Substitutions in a minibinder against a flagellar FlaF family protein

The target was a flagellar FlaF family protein from Rhodospirillales.

Target sequence: MAEADFDNLSSLEKDAFGLSRAAVLLDQARENDDAAALTNALNHNLEIWVAIRTFVSKEDNAVPADVRDNLLKLGQYVAEVTFKSAEGLSASDIASLVNINLQISEGLLEGAAS

Starting binder: MSKRVSFAKLLEKYEDRIREILREYYGMSDEEIDRFIELLESEDVEIEVDEDGDSSENIREVFRFILLYLREFLRR

Modelled complex:
């Protein structure tokens, strides 16, 4: 039922709320010291960023070049941290992912991509 | 007609649905939800909504606005 209120969102709004949700899940996994939840949250977050990369890499997207380049750089960082997790992540690494997600989420809702 | 409405008034009207989204979509515990709502009420947040309009749209406007405070909440 709660998800129904979000079903009619635009693609950008769904991405924004999805990024914020992923940030909360990452923070909770860290807070609870739950390794399985952290792995799931990291992989879920990476899937969101892969979708962002695919979108901004399309030839006909309307995303300004500096925004696209920044999103590609951030997505690469997300991938690097996610793969580093096999050897353990610091609280600082997880906090960086959370902050990145929340900053980009805010930008998408404010129309920063336009 | 849209107008600026305090978060506290919107909470009185939509409390069950707002808490359900925080619990089910964001996975927050009841303690976390209570702390987040307390943060939002302390900020004296006002949101532009049409109280006579669609409830789902009003709730989406609430969440568009309160997302701005999520970073402060998670880093406390």
């Amino acid at each position: 039922m709660a998800e129904a209120d979000f079903d009619n969102l635009s693609s950008l709004e769904k991405d924004a709320f999805g990024l914020s949700r992923a940030a909360v899940l990452l923070d909770q996994a860290r807070e609870n010291d739950d390794a399985a939840a952290l792995t799931n949250a990291l992989n879920h977050n990476l899937e969101i960023w892969v979708a962002i990369r695919t979108f901004v890499s399309k030839e006909d997207n309307a995303v300004p070049a500096d925004v696209r380049d920044n999103l590609l750089k951030l997505g690469q960082y997300v991938a690097e941290v996610t793969f580093k997790s096999a050897e353990g992540l610091s609280a600082s690494d997880i906090a960086s992912l959370v902050n990145i997600n929340l900053q980009i989420s805010e930008g998408l809702l404010e129309g920063a991509a336009s | 007609m849209s107008k600026r409405v305090s978060f506290a008034k919107l909470l009185e009207k939509y409390e069950d649905r707002i808490r359900e989204i925080l619990r089910e979509y964001y996975g927050m515990s009841d303690e976390e939800i209570d702390r987040f709502i307390e943060l939002l009420e302390s900020e004296d947040v006002e949101i532009e909504v049409d109280e006579d309009g669609d409830s789902s749209e009003n709730i989406r406007e609430v969440f568009r606005f309160i997302l701005l405070y999520l970073r402060e909440f998670l880093r406390r």

All structures and effects on binding described here are predictions, presumably reasonable but not measured.

Step 1. With I59->H and L70->W in the binder's third helix, the modelled interface deteriorated severely. I59 had rested against target D5, and L70 against the nonpolar target V24 and L102. The variant could not be placed reliably, leaving it open whether the polar histidine or the bulky tryptophan mattered more. The starting design remained the baseline.

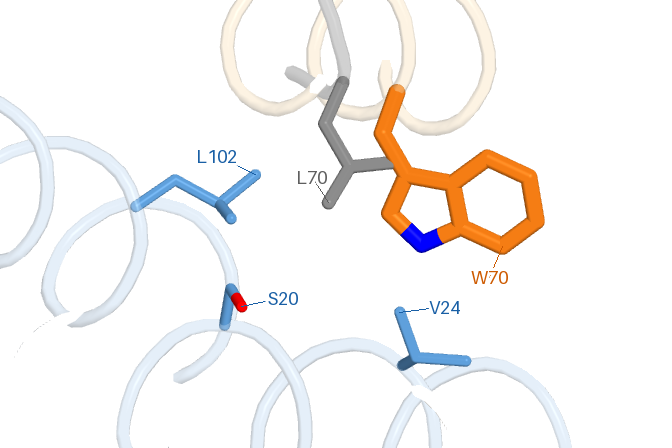
L70->W near target S20, V24 and L102, with the old side chain gray, the new one orange and target residues blue. Each close-up shows one of several predicted models, with close polar atoms joined by dashes; the discussion ignores those that don't recur across predictions.

Step 2. L67->F and L68->Q, also in helix 3, caused a large deterioration and were discarded. L67 had nestled among target F17, S20, S105 and L109, while L68 lay against target E106. No dependable binding geometry emerged, though a phenyl ring may have crowded the site at 67.

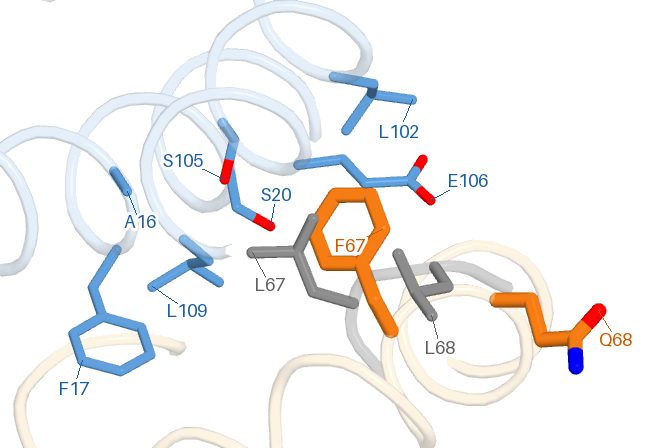
L67->F and L68->Q beside target F17, S20, S105, E106 and L109.

Step 3. When R17->T in helix 1 was paired with L67->W, the modelled interface deteriorated sharply and its arrangement became uncertain. Threonine could not replace arginine's salt bridge to target D5, and tryptophan again enlarged position 67. Either might have been responsible, and neither was kept.

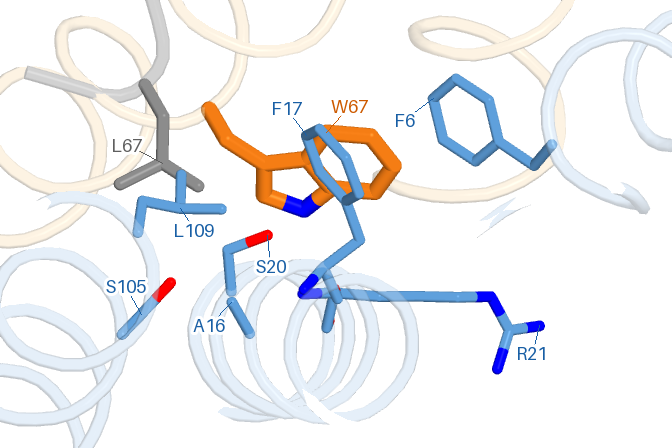
L67->W laid onto the baseline pose, near target F17, S20, S105 and L109.

Step 4. The helix 1 substitutions E20->Y and E24->R left the modelled interface far worse and were dropped. E20 had leaned on target A2, which E24 only grazed. Both negative charges gave way to larger side chains, but without a trustworthy placement the contacts offered no explanation.

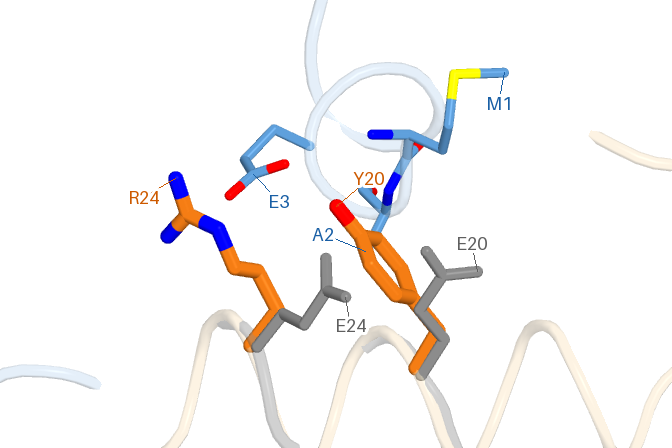
E20->Y and E24->R laid onto the baseline pose, near target M1, A2 and E3.

Step 5. Under I21->L and E24->I, the modelled interface deteriorated greatly, so the baseline stood. Binder I21 had touched target D5 and F6, whereas leucine reached only F6, and I24 made no lasting contact. The shifted branch point at 21 may have fitted less well, although it was not tested alone.

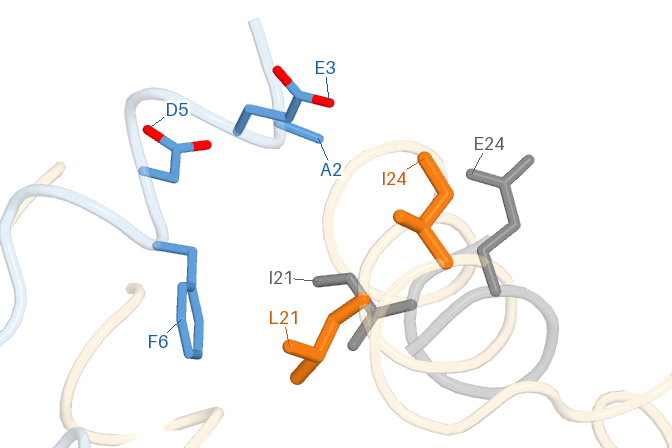
I21->L and E24->I near target A2, E3, D5 and F6.

Step 6. E20->M and F63->V produced a severe deterioration and were rejected. E20 had met target A2, and F63 in helix 3 had lain against target F17. The variant's position was unresolved, but valine was plausibly too short to replace the contact between aromatic rings.

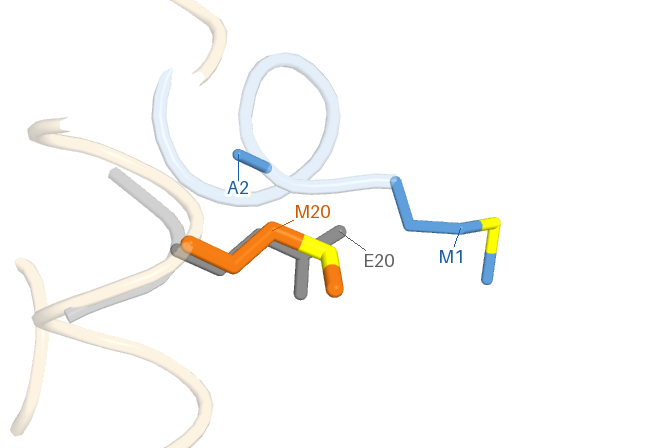
E20->M laid onto the baseline pose, near target M1 and A2.

Step 7. After E24->K and Y25->W, the modelled interface was essentially unchanged, and the baseline was retained. K24 did not engage the target. Like tyrosine, W25 in helix 1 contacted target F6, F17 and R21 and hydrogen-bonded to the F17 backbone, but it lost the bond to the target G18 backbone. Binder S56 and R60 gained contacts with target D5 and F6, respectively. The site apparently accommodated a larger ring.

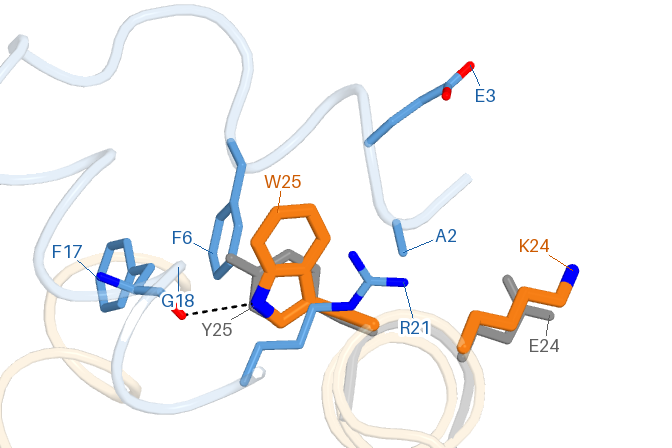
Y25->W and E24->K near target A2, F6, F17, G18 and R21.

Step 8. With R17->P and Y26->R, the modelled interface deteriorated badly, and no credible complex was obtained. Proline removed the salt bridge to target D5 and may have distorted helix 1. Y26 had hydrogen-bonded to target S20 and covered target R21 and V24, so arginine there risked repulsion from R21. Both substitutions were abandoned.

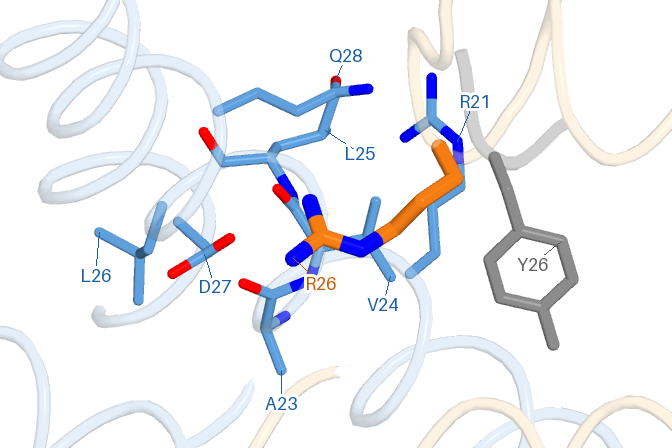
Y26->R laid onto the baseline pose, near target R21, V24, D27 and Q28.

Step 9. Y25->F together with L67->V improved the modelled interface and gave a new baseline. F25 kept the contacts with target F6, F17 and R21, and its own backbone still bonded to R21. The hydrogen bonds to the target F17 and G18 backbone disappeared, so they appeared dispensable. V67 retained all of leucine's partners. Given steps 2 and 3, a compact side chain may have suited 67, but the gain could not be assigned to either substitution.

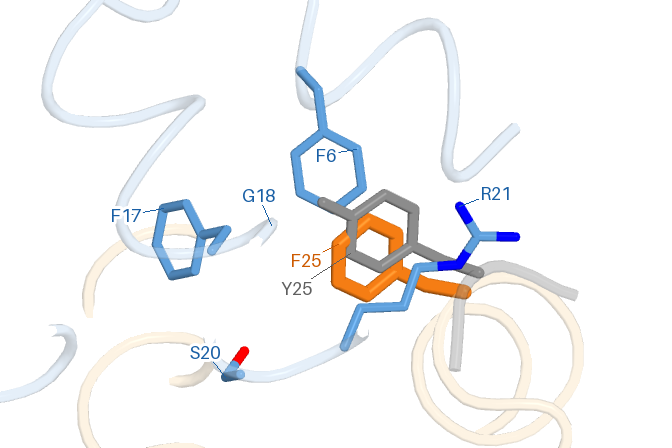
Y25->F among target F6, F17, G18, S20 and R21.

Step 10. The modelled interface improved with E24->N and the loop substitution S29->T, and both were carried forward. Neither position held a persistent target contact before or after. Elsewhere, binder I21 gained contacts with target A2 and F6, and S56 with target D5. Any benefit was probably indirect.

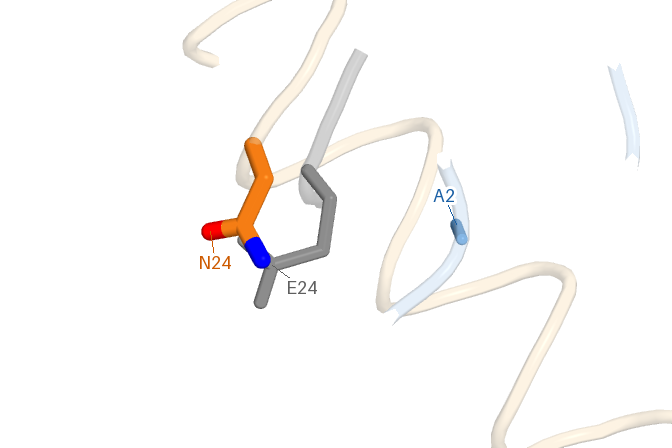
E24->N near target A2.

Step 11. E32->Y in helix 2 and L74->I in helix 3 improved the modelled interface, and the pair joined the baseline. E32 had hydrogen-bonded to target Q28, whereas tyrosine spread over target V24 and Q28 and bonded to target D27. I74 stayed against D27 but exchanged V24 for target V98. Binder M28 now reached V24 and T29 bonded to Q28, although V67 lost target S20. Fuller coverage of this partly nonpolar, partly polar patch may explain the gain.

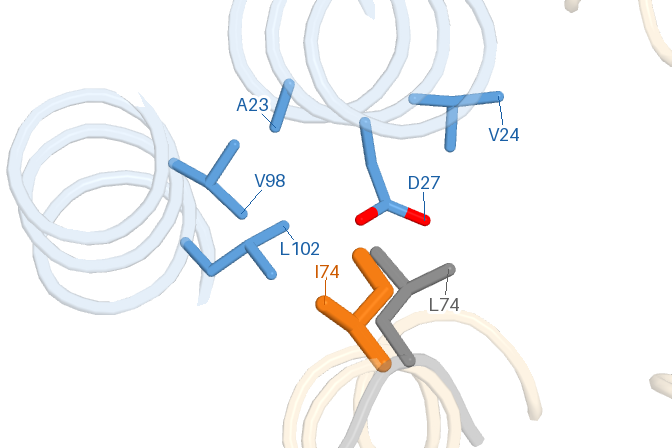
L74->I near target V24, D27, V98 and L102.

Step 12. S2->T and R60->K made no appreciable difference to the modelled interface and were not adopted. Loop position 2 stayed clear of the target. In helix 3, K60 preserved arginine's contacts with target D5, F6 and L9, while its hydrogen bond moved from the D5 backbone to that of target N8. Binder R64 lost its packing against target E13. Either long, basic side chain seemed serviceable at 60.

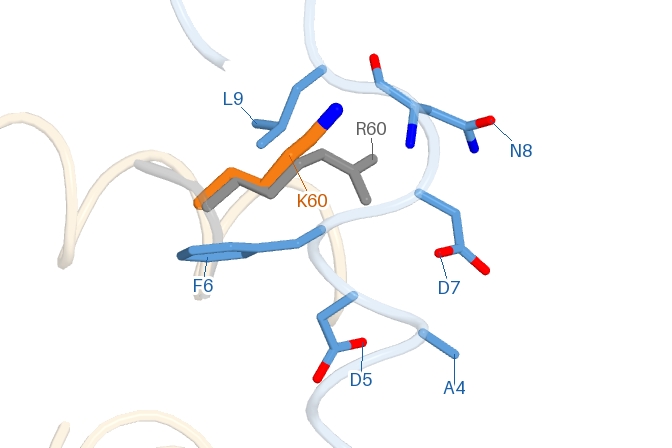
R60->K beside target D5, F6, N8 and L9.

Step 13. A large deterioration followed M28->F and F63->L, which were discarded. F28 in the loop still touched target V24, and L63 still met target F6 and F17. However, binder Y32 lost V24 and T29 lost a hydrogen bond to target Q28, while R60 gained a salt bridge to target E13. The ring at 28 may have displaced its neighbours, though a poorer fit at 63 was also possible.

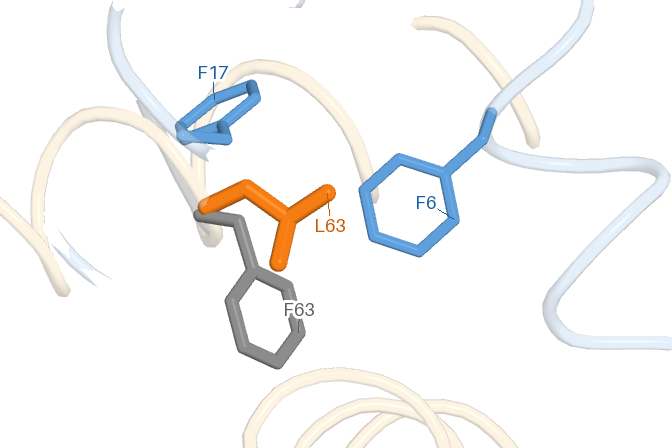
F63->L beside target F6 and F17.

Step 14. Combining R60->K with Y69->L left the modelled interface about level, and the baseline was kept. K60 again bonded to the target N8 backbone and touched target F6 and L9, this time without D5. Position 69 in helix 3 formed no stable target contact with either side chain. New contacts from binder F25 to target E3 and from R64 to target L109 brought no net gain.

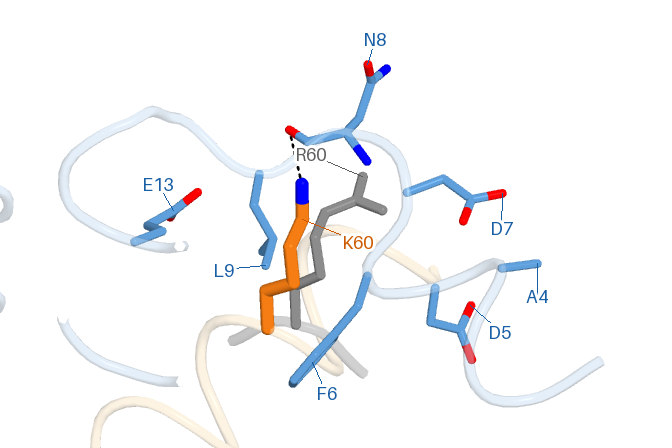
R60->K near target D5, F6, N8, L9 and E13.

Step 15. With the loop substitution D50->R alongside R60->K, the modelled interface deteriorated steeply, and the pair was rejected. Position 50 remained out of contact, but K60 left target D5, F6 and L9 and merely brushed target E13 and F17. Binder E20 and I21 also lost their grip on the target's N-terminal residues. Because K60 had been tolerated in steps 12 and 14, the charge reversal at 50 was the likelier cause, by an unclear route.

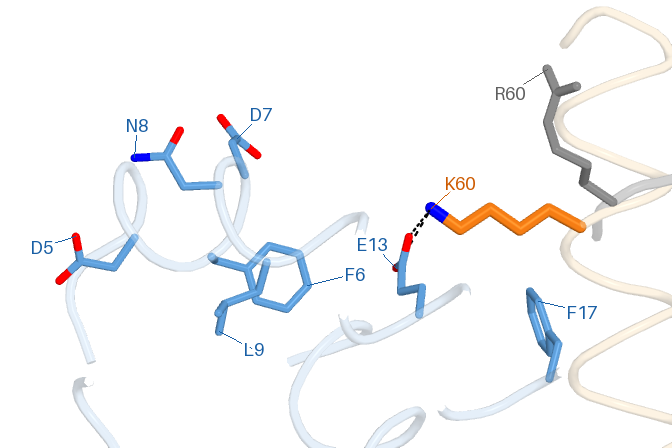
R60->K near target D5, F6, L9, E13 and F17.

Step 16. Y32->F and S56->G made the modelled interface much worse and were not retained. Lacking the hydroxyl, F32 lost the hydrogen bond to target D27, and it also left V24, keeping only Q28. Glycine in helix 3 gave up serine's hydrogen bond to target D5 and may have loosened the helix. Each substitution removed a hydroxyl bonded to an aspartate, so their effects were inseparable.

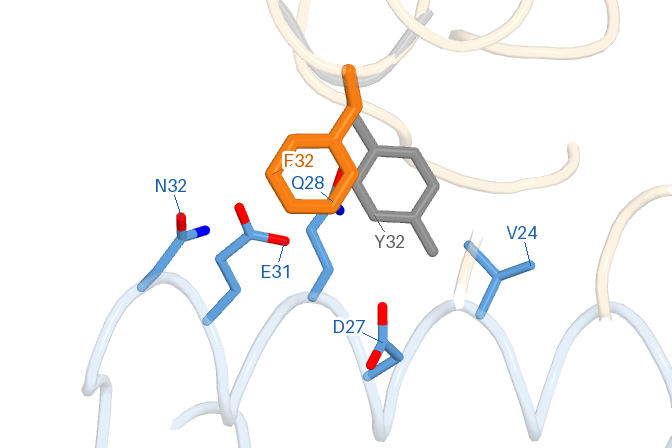
Y32->F near target V24, D27 and Q28.

Step 17. On introducing T29->Y and Y32->Q, the modelled interface deteriorated heavily, leaving the baseline in place. T29 had bonded to target Q28 through backbone and side chain, whereas Y29 only skimmed target N32. Binder Q32 scarcely reached Q28 and lost target V24 and D27. Distant contacts from binder E20 and I21 vanished too, suggesting that this polar network helped seat the whole binder.

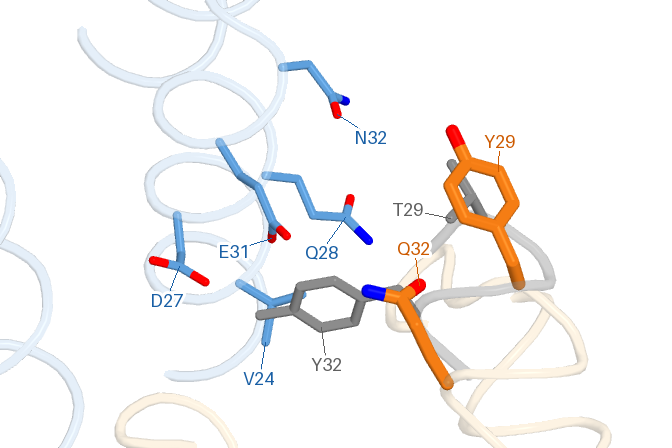
Y32->Q and T29->Y near target V24, D27, Q28 and N32.

Step 18. E20->A and F63->M left the modelled interface much as it was and were not carried forward. A20 lost the contact with target A2, while M63 maintained those with target F6 and F17. Flexible methionine perhaps filled the space better than valine or leucine, although each came with a different companion substitution.

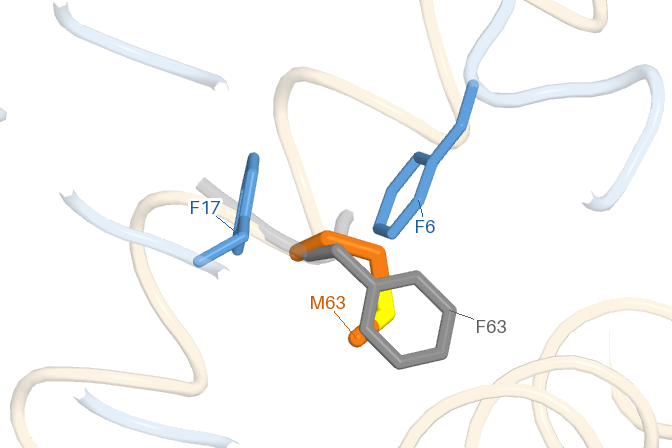
F63->M beside target F6 and F17.

The best design was that of step 11, carrying E24->N, Y25->F, S29->T, E32->Y, L67->V and L74->I. Its modelled interface was confidently predicted and greatly improved over the start.

Final binder: MSKRVSFAKLLEKYEDRIREILRNFYGMTDEYIDRFIELLESEDVEIEVDEDGDSSENIREVFRFIVLYLREFIRR

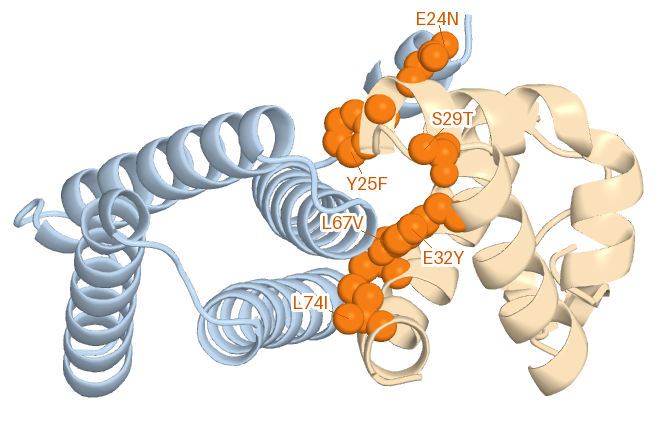
The final complex, with the target pale blue, the binder pale orange and side chains differing from the start as orange spheres.

The predictions favored a nonpolar centre around target F6, F17 and L109: isoleucine at binder position 21, an aromatic ring at 25, phenylalanine or methionine at 63, and a compact aliphatic residue at 67. Binder Y26, M28, L70 and I74 extended this cover across target V24, V98 and L102.

Around that centre, the preferred design used tyrosine at 32 and threonine at 29 to hydrogen-bond with target D27 and Q28. Binder R17 and S56 engaged target D5, arginine or lysine served at 60, and R64, R35 and R71 formed salt bridges with target E13, E31 and E106, respectively.

The predictions disfavored variants with large rings at 28, 29, 67 or 70, branched aliphatic residues at 63, arginine at 26 or 50, or the loss of R17 or the hydroxyls at 32 and 56. Because substitutions were always made in pairs, these preferences for individual positions remained inferences.